Biochemist: The target is an XRE family transcriptional regulator from Hymenobacter, possibly just one domain.

Target: MLTAPATPLPAYDQAQVDKRFLVELDRLLQAGAFTSYREWGLTLGVNPNYVAAIAAGRYHCNLKLLYDTVRHFPGCDFNYVVFGSAIYARPEPKEAPKRALGRRTKAPIST

Starting antibody Fv: VH: EVQLVESGGGLVQPKGSLKLSCAASGFTFSDYAMNWVRQAPGKGLEWVARIYYKSKNYVTYYADSVKDRFTISRDDSQSMLYLQMNNLKTEDTAMYYCVRNGFSYWGQGTSVTVSS VL: DIQMTQSPASLSASVGETVTITCRASGNIDGAVAWFQQKQGKSPQLLVYNANTLADGVPSRFSGSGSGTQYSLKINSLQPEDFGSYYCQHNETDSSTFGGGTKLEIK

Backbone model:
């Protein structure tokens, strides 16, 4: 996928990386990689509320979070999250998935 | 658009066998766990079986009511899900739904009637 | 396996009323509950997942709540199109369990 991009890569855009990360987490949830964002968080050893915080713009998808997600859930598409539609035929998200915007019922994010 | 189309239902005698198929389109079938869910006439929903994808070694799980009689399988190259049903009983009479994991997408169902 | 006990089995209400359907899990499921609507002769449709997150296209008069073993679906200001059957569901890696269902009839 990365060997011959069709167009030059755009400048890094943290907001788009965040949106694509949430899209990819929702896809993994639907696919059956994990059964809940709580399971995702517990597997990585992170606060599950990071999903809602990223959706709200209070936190960002960083490299460690993405790396650990791919490490534990190998179906996670690292290239889509980082590079987006410039080299991958998945649409750029307009907004975070509604599934990532669930109510907070857990402890506050401890960053 | 995501589509799931079941086929292979029909009338069958007790202890008989039947194989259901589900043709999937509009998504990357090989990325998703897939399920069968059934509903007896006038009754509630009952999950039947699930099959995972390649990176989970295609592991399968079954409801106790169908274990050892039903086999779920998939063909990722053809985007097909299957349910082989053996030693059928009258209580297996139901509408059978093909369901993509996440449960947002359901087929229209195929009807199975087990009767003497 | 986790068992889901749904109540009531049936319910009658008038347009404009608010109704609540409940589901009790036999063990703590930490909000891993979904709710479905099924109209006569149709496939089920996802309404709510993760206890309180609305699925795409679902009107805001639907809401989910609960924690631990007790979960509820609330329908505010009932509309004529809301009648039908409702099911709660819990998923695990190796299983899926539906509640017994609630038939909602509009007076």
């Amino acid at each position: 996928m990365l060997t011959a991009p069709a167009t030059p890569l755009p400048a890094y855009d943290q907001a788009q990386v965040d949106k694509r990360f949430l899209v990819e987490l929702d896809r993994l949830l639907q696919a059956g990689a994990f059964t809940s964002y709580r399971e995702w968080g517990l597997t990585l050893g992170v606060n599950p509320n990071y999903v809602a915080a990223i959706a709200a713009g209070r936190y960002h998808c960083n490299l460690k979070l993405l790396y650990d997600t791919v490490r534990h859930f190998p179906g996670c598409d690292f290239n889509y999250v980082v590079f987006g539609s410039a080299i991958y035929a998945r649409p750029e998200p307009k907004e975070a998935p509604k599934r990532a915007l669930g109510r907070r019922t857990k402890a506050p994010i401890s960053t | 658009e995501v589509q799931l189309v079941e086929s292979g239902g029909g009338l069958v005698q007790p202890k008989g066998s039947l194989k259901l198929s589900c043709a999937a389109s509009g998504f990357t079938f090989s990325d998703y766990a897939m399920n069968w869910v059934r509903q007896a006439p006038g009754k509630g929903l009952e999950w039947v079986a699930r099959i995972y994808y390649k990176s989970k070694n295609y592991v399968t799980y079954y409801a106790d009511s169908v274990k050892d009689r039903f086999t779920i399988s998939r063909d990722d190259s053809q985007s097909m899900l299957y349910l082989q049903m053996n030693n059928l009983k009258t209580e297996d009479t139901a509408m059978y739904y093909c369901v993509r994991n996440g449960f947002s997408y359901w087929g229209q169902g195929t009807s199975v009637t087990v009767s003497s | 396996d986790i068992q889901m006990t749904q109540s009531p089995a049936s319910l009658s209400a008038s347009v404009g009323e608010t109704v609540t359907i409940t589901c009790r899990a036999s063990g703590n499921i930490d909000g891993a509950v979904a709710w479905f609507q099924q109209k006569q002769g149709k496939s089920p449709q996802l309404l709510v997942y993760n206890a309180n997150t609305l699925a795409d296209g679902v009107p805001s008069r639907f809401s989910g709540s609960g924690s631990g073993t007790q979960y509820s679906l609330k329908i505010n200001s009932l509309q004529p199109e809301d009648f039908g059957s409702y099911y709660c569901q819990h998923n695990e890696t190796d299983s899926s369990t539906f509640g017994g269902g609630t038939k909602l009839e509009i007076k």

Where is the site?

Structural biologist: Mainly on the target's helix from Arg27 to Ala31 and the following loop. All structures and binding outcomes here are computed, not measured. Numbering is sequential along each chain, and antibody residues are marked heavy or light.

Biochemist: Do light Y49S and L54F weaken or strengthen association?

Structural biologist: They greatly weaken predicted binding. In the parent, our best design so far, light Tyr49 grazes target Asp26 and light Leu54 makes no lasting contact. The variant cannot be placed reliably, and those sparse contacts don't explain why.

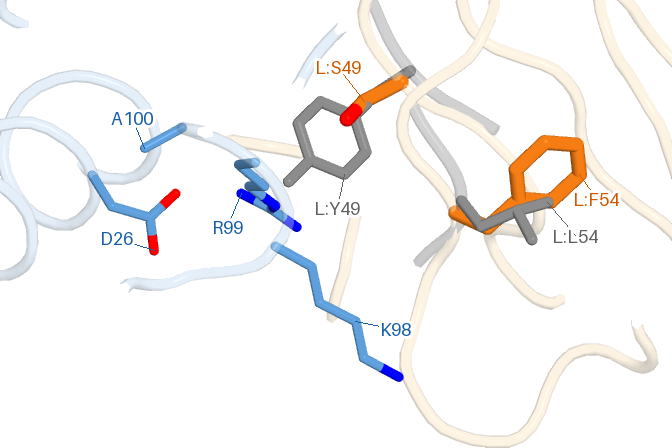
Light Y49S and L54F on the parent's pose near target Asp26 and Lys98, with old side chains gray, new ones orange and target residues blue. These views use one predicted model apiece and draw its polar contacts as dashes; some don't hold up in repeat predictions, and the text doesn't count them.

Biochemist: What would you expect from light Y49W with T53Q?

Structural biologist: Expect much weaker binding. Both side chains grow, though light Thr53 has no steady partner in the parent. The pose becomes uncertain, leaving the cause unclear.

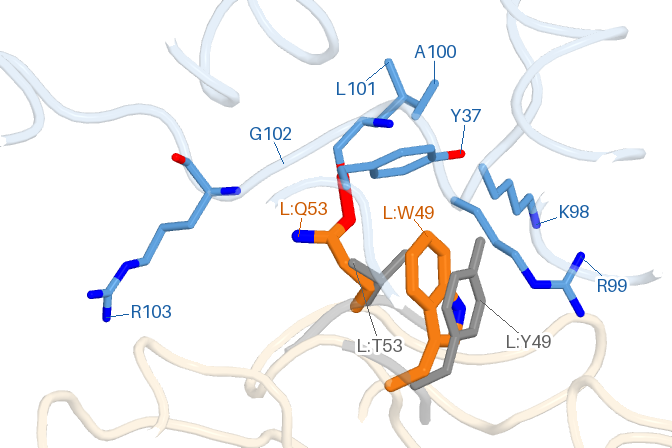
Light Y49W and T53Q near target Tyr37, Lys98 and Arg99.

Biochemist: Should heavy Y53Q with light N50A be avoided?

Structural biologist: Yes, predicted binding drops sharply, with no dependable pose. The changes remove heavy Tyr53, which hydrogen-bonds to target Ala33's backbone, and light Asn50, which brushes target Tyr37. Losing the aromatic ring may matter.

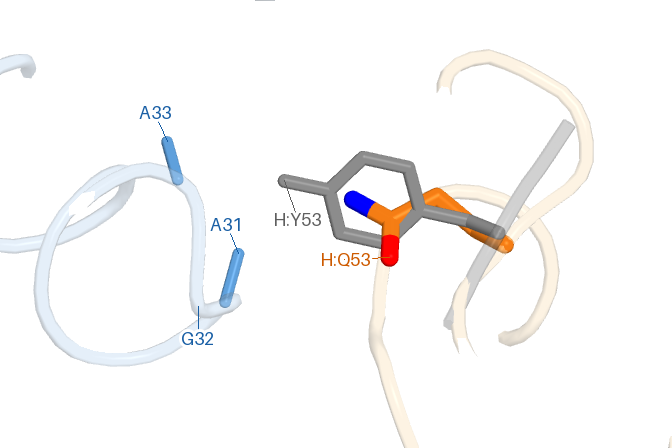
Heavy Y53Q on the parent's pose, beside target Ala31, Gly32 and Ala33.

Biochemist: How do light D30S and D56E affect association?

Structural biologist: They are predicted to weaken it greatly, leaving placement unresolved. Neutral serine cannot reproduce light Asp30's salt bridge with target Arg38, a possible cause. Light Asp56 has no regular partner.

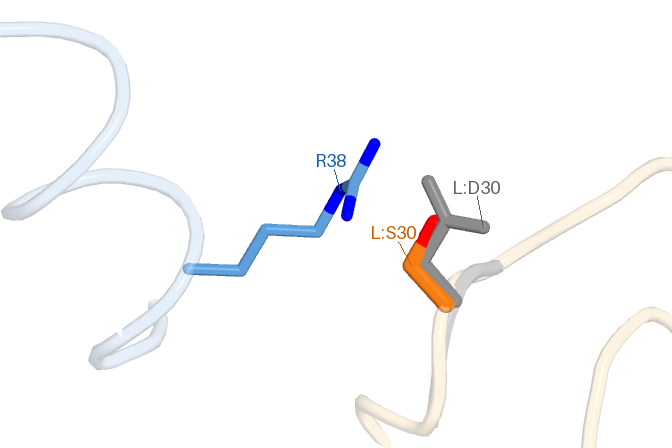
Light D30S on the parent's pose, beside target Arg38.

Biochemist: What should I expect from heavy G102L with S104D?

Structural biologist: Probably far weaker binding. Heavy Gly102 makes a backbone-to-backbone hydrogen bond with target Gln30, which heavy Ser104 skims. No trustworthy pose remains; leucine may crowd that close approach.

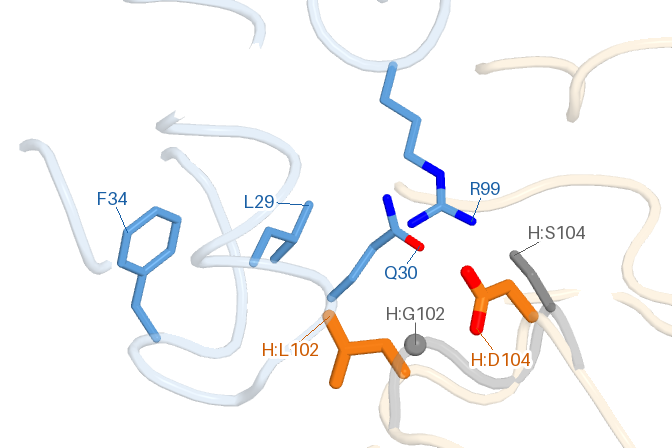
Heavy G102L and S104D on the parent's pose, near target Leu29 and Gln30.

Biochemist: Is heavy N101D with light D56K a pair to avoid?

Structural biologist: Yes, modelled binding falls steeply. Heavy Asn101 hydrogen-bonds to target Gln30's backbone and rests against target Ala31. Aspartate lacks the amide donor, which might explain the now uncertain pose, although the light chain's charge reversal could contribute.

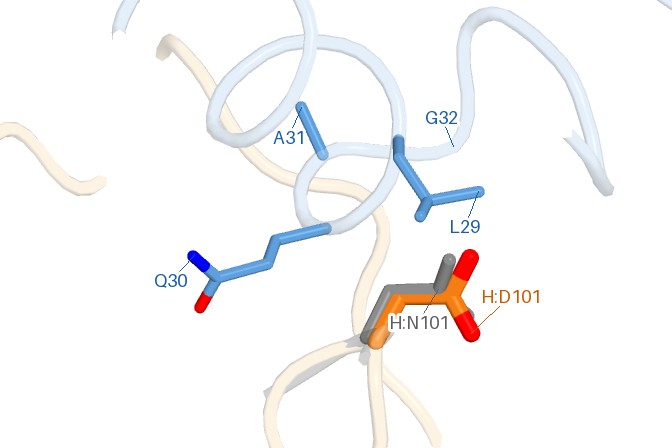
Heavy N101D on the parent's pose, near target Gln30 and Ala31.

Biochemist: Do heavy D31Y and S104D weaken or strengthen binding?

Structural biologist: They weaken it considerably in the prediction, with no reliable placement. Tyrosine removes the charge behind heavy Asp31's salt bridge to target Arg27, but heavy S104D is also suspect.

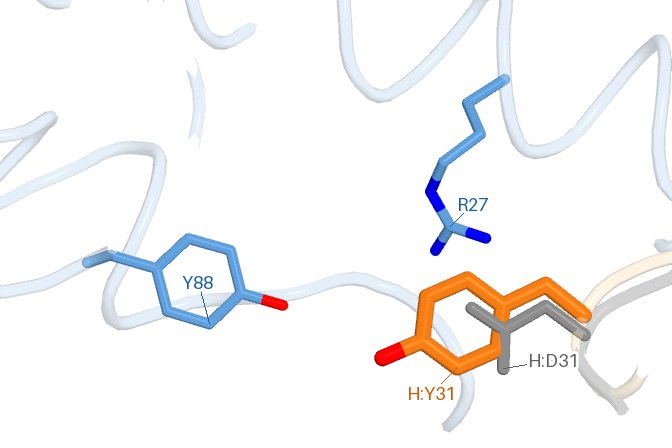
Heavy D31Y on the parent's pose, near target Arg27 and Tyr88.

Biochemist: What would heavy K56F with light D56E do?

Structural biologist: Expect much weaker binding. Heavy Lys56 lies against target Ala33, where a rigid ring may fit less well than a flexible chain. The variant's pose is too doubtful to tell.

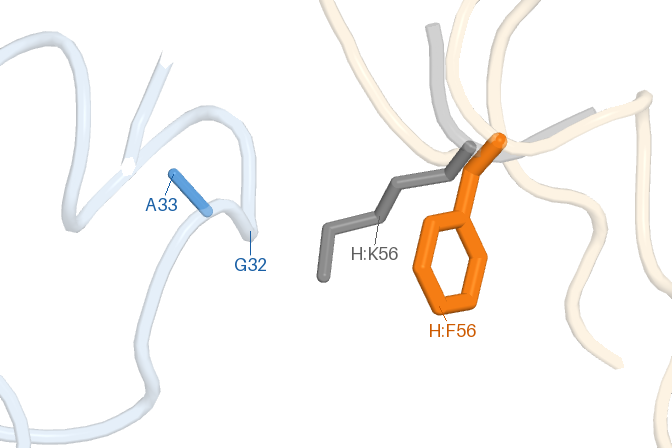
Heavy K56F on the parent's pose, beside target Gly32 and Ala33.

Biochemist: Should I avoid heavy A33L with light Y49W?

Structural biologist: Yes, predicted binding plunges and placement is unclear. Heavy Ala33 hydrogen-bonds backbone to backbone with target Ala31, so extra bulk could interfere, as could the tryptophan near target Asp26.

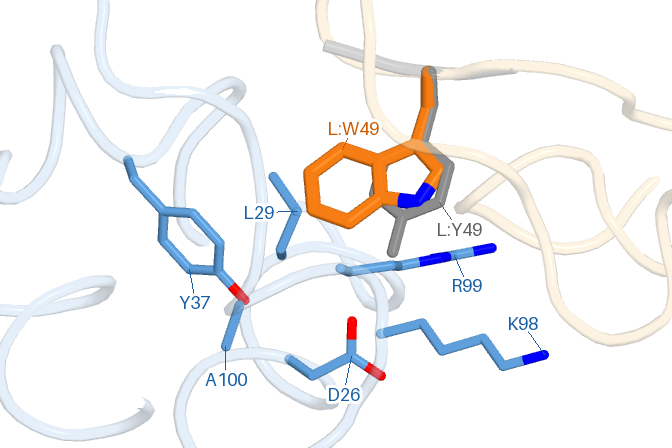
Light Y49W on the parent's pose, near target Asp26, Leu29 and Tyr37.

Biochemist: Which way do light Y49H and D56N move association?

Structural biologist: Toward much weaker predicted binding, without a credible pose. These positions offer only a glancing contact with target Asp26, which doesn't account for the loss.

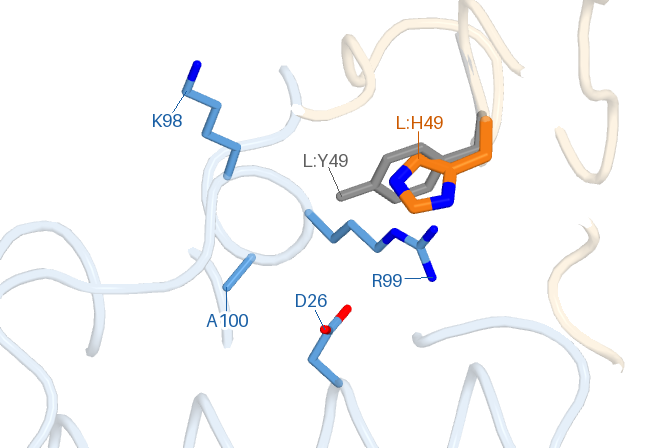
Light Y49H on the parent's pose, near target Asp26 and Arg99.

Biochemist: What do you expect from heavy D31E with light N52D?

Structural biologist: Expect much stronger binding; this becomes the parent. The longer heavy Glu31 keeps the salt bridge to target Arg27. Light position 52, previously unengaged, now forms one with target Arg103, while light Thr53 settles against target Lys98. Acids plausibly suit these basic patches, but neither change is tested alone.

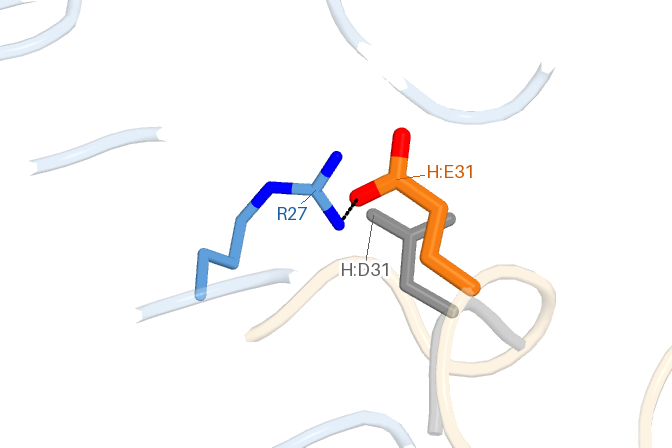
Heavy D31E beside target Arg27.

Biochemist: Should heavy Y52Q with light Y49D be avoided?

Structural biologist: Yes, predicted binding drops. In the new parent, heavy Tyr52 rests on target Gly32 and light Tyr49 on target Arg99. Glutamine instead hydrogen-bonds to that glycine's backbone, and aspartate forms a salt bridge with the arginine. These polar bonds apparently don't repay the lost aromatic packing.

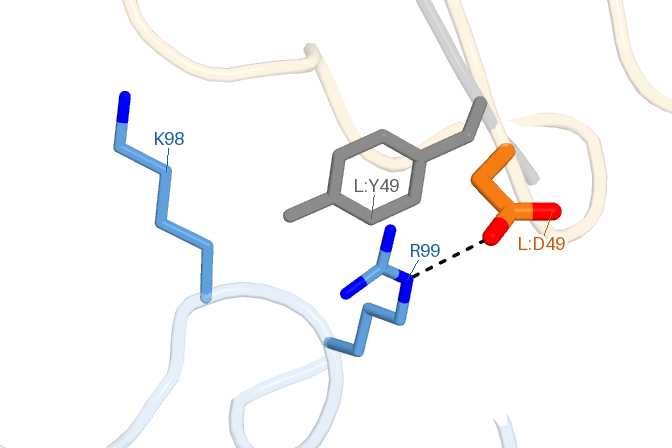
Light Y49D near target Lys98 and Arg99.

Biochemist: Do heavy G102L and light Y49D weaken or strengthen association?

Structural biologist: They weaken it greatly in the model, and the pose becomes unreliable. The previous trial retains a pose with light Y49D, so suspicion falls on leucine disturbing the backbone bond to target Gln30.

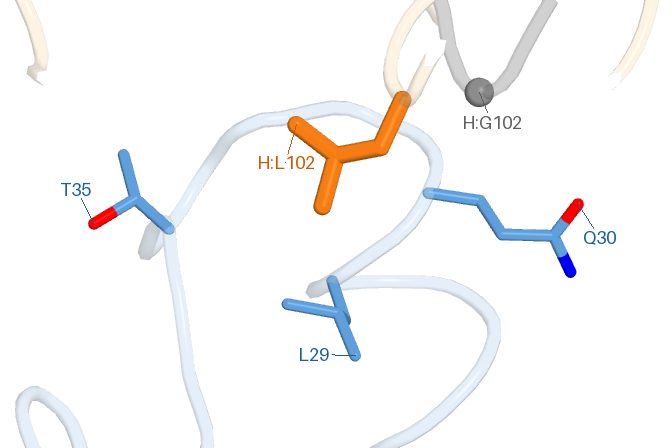
Heavy G102L near target Leu29, Gln30 and Thr35.

Biochemist: What would you expect of heavy Y53W with light L54A?

Structural biologist: Likely far weaker binding. Tryptophan covers target Ala31, Gly32 and Ala33 but loses tyrosine's hydrogen bond. Light position 54 gives up the parent's backbone hydrogen bond to target Lys98. The pose shifts, separating heavy Lys56 from target Ala33 and moving light Tyr49 from target Arg99 to Leu29. Either change could be responsible.

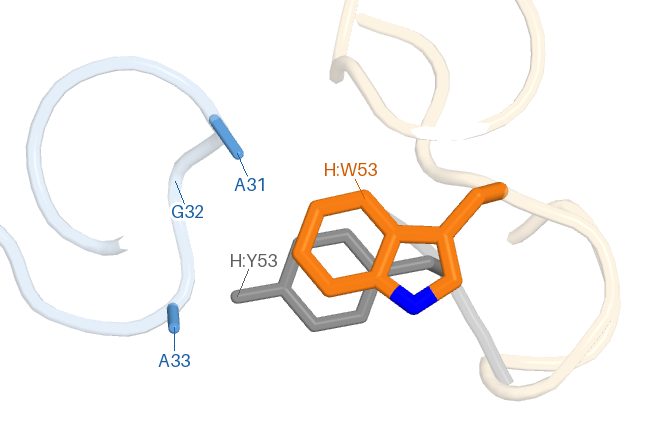
Heavy Y53W beside target Ala31, Gly32 and Ala33.

Biochemist: Should heavy Y53F with light N91T be avoided?

Structural biologist: No, it boosts predicted binding, and both changes stay. The pose shifts, and phenylalanine trades tyrosine's hydrogen bond for broader contact across target Ala31, Gly32 and Ala33. A nonpolar ring may suit these small residues, though tryptophan covers them too. Light position 91 has no steady contact before or after, but could act indirectly.

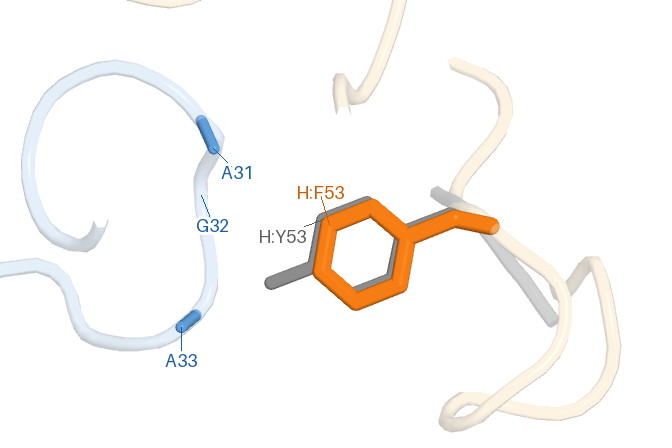
Heavy Y53F beside target Ala31, Gly32 and Ala33.

Biochemist: Which design is best overall?

Structural biologist: The one carrying heavy D31E and Y53F with light N52D and N91T. Its modelled interface is confident, and its predicted binding far exceeds the starting design's.

Final sequence: VH: EVQLVESGGGLVQPKGSLKLSCAASGFTFSEYAMNWVRQAPGKGLEWVARIYFKSKNYVTYYADSVKDRFTISRDDSQSMLYLQMNNLKTEDTAMYYCVRNGFSYWGQGTSVTVSS VL: DIQMTQSPASLSASVGETVTITCRASGNIDGAVAWFQQKQGKSPQLLVYNADTLADGVPSRFSGSGSGTQYSLKINSLQPEDFGSYYCQHTETDSSTFGGGTKLEIK

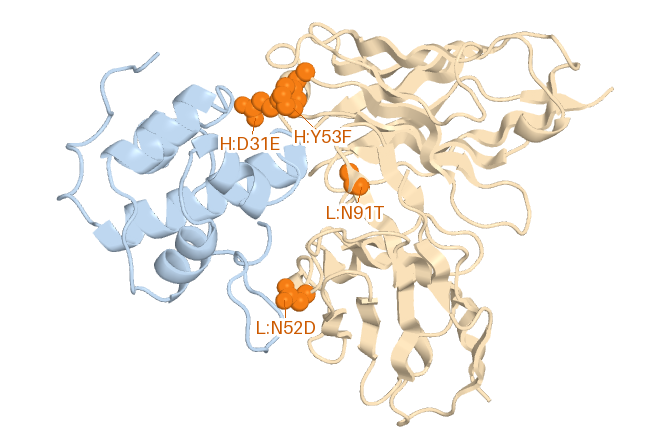
The whole final complex, target pale blue and binder pale orange, with changed side chains as orange spheres.

Biochemist: What does this target want from a binder?

Structural biologist: The predictions favor an interface carried mostly by the heavy chain. Heavy Glu31 supplies an acid for target Arg27. Heavy Tyr32, Tyr52 and Phe53 lay aromatic rings along target Gln30 to Ala33, with flexible heavy Lys56 alongside. Small heavy Ala33 and Gly102, with the amide of heavy Asn101, hydrogen-bond to the backbone of target Gln30 and Ala31. Light Thr53 leans on target Lys98. Light Asp52 is retained, although its salt bridge is absent from the final pose.

They disfavor bulk at heavy 33 and 102, acids at heavy 101 and 104, glutamine or tryptophan at heavy 53, glutamine at heavy 52, and replacing light Tyr49. Every trial pairs two changes, so each single-position preference remains an inference.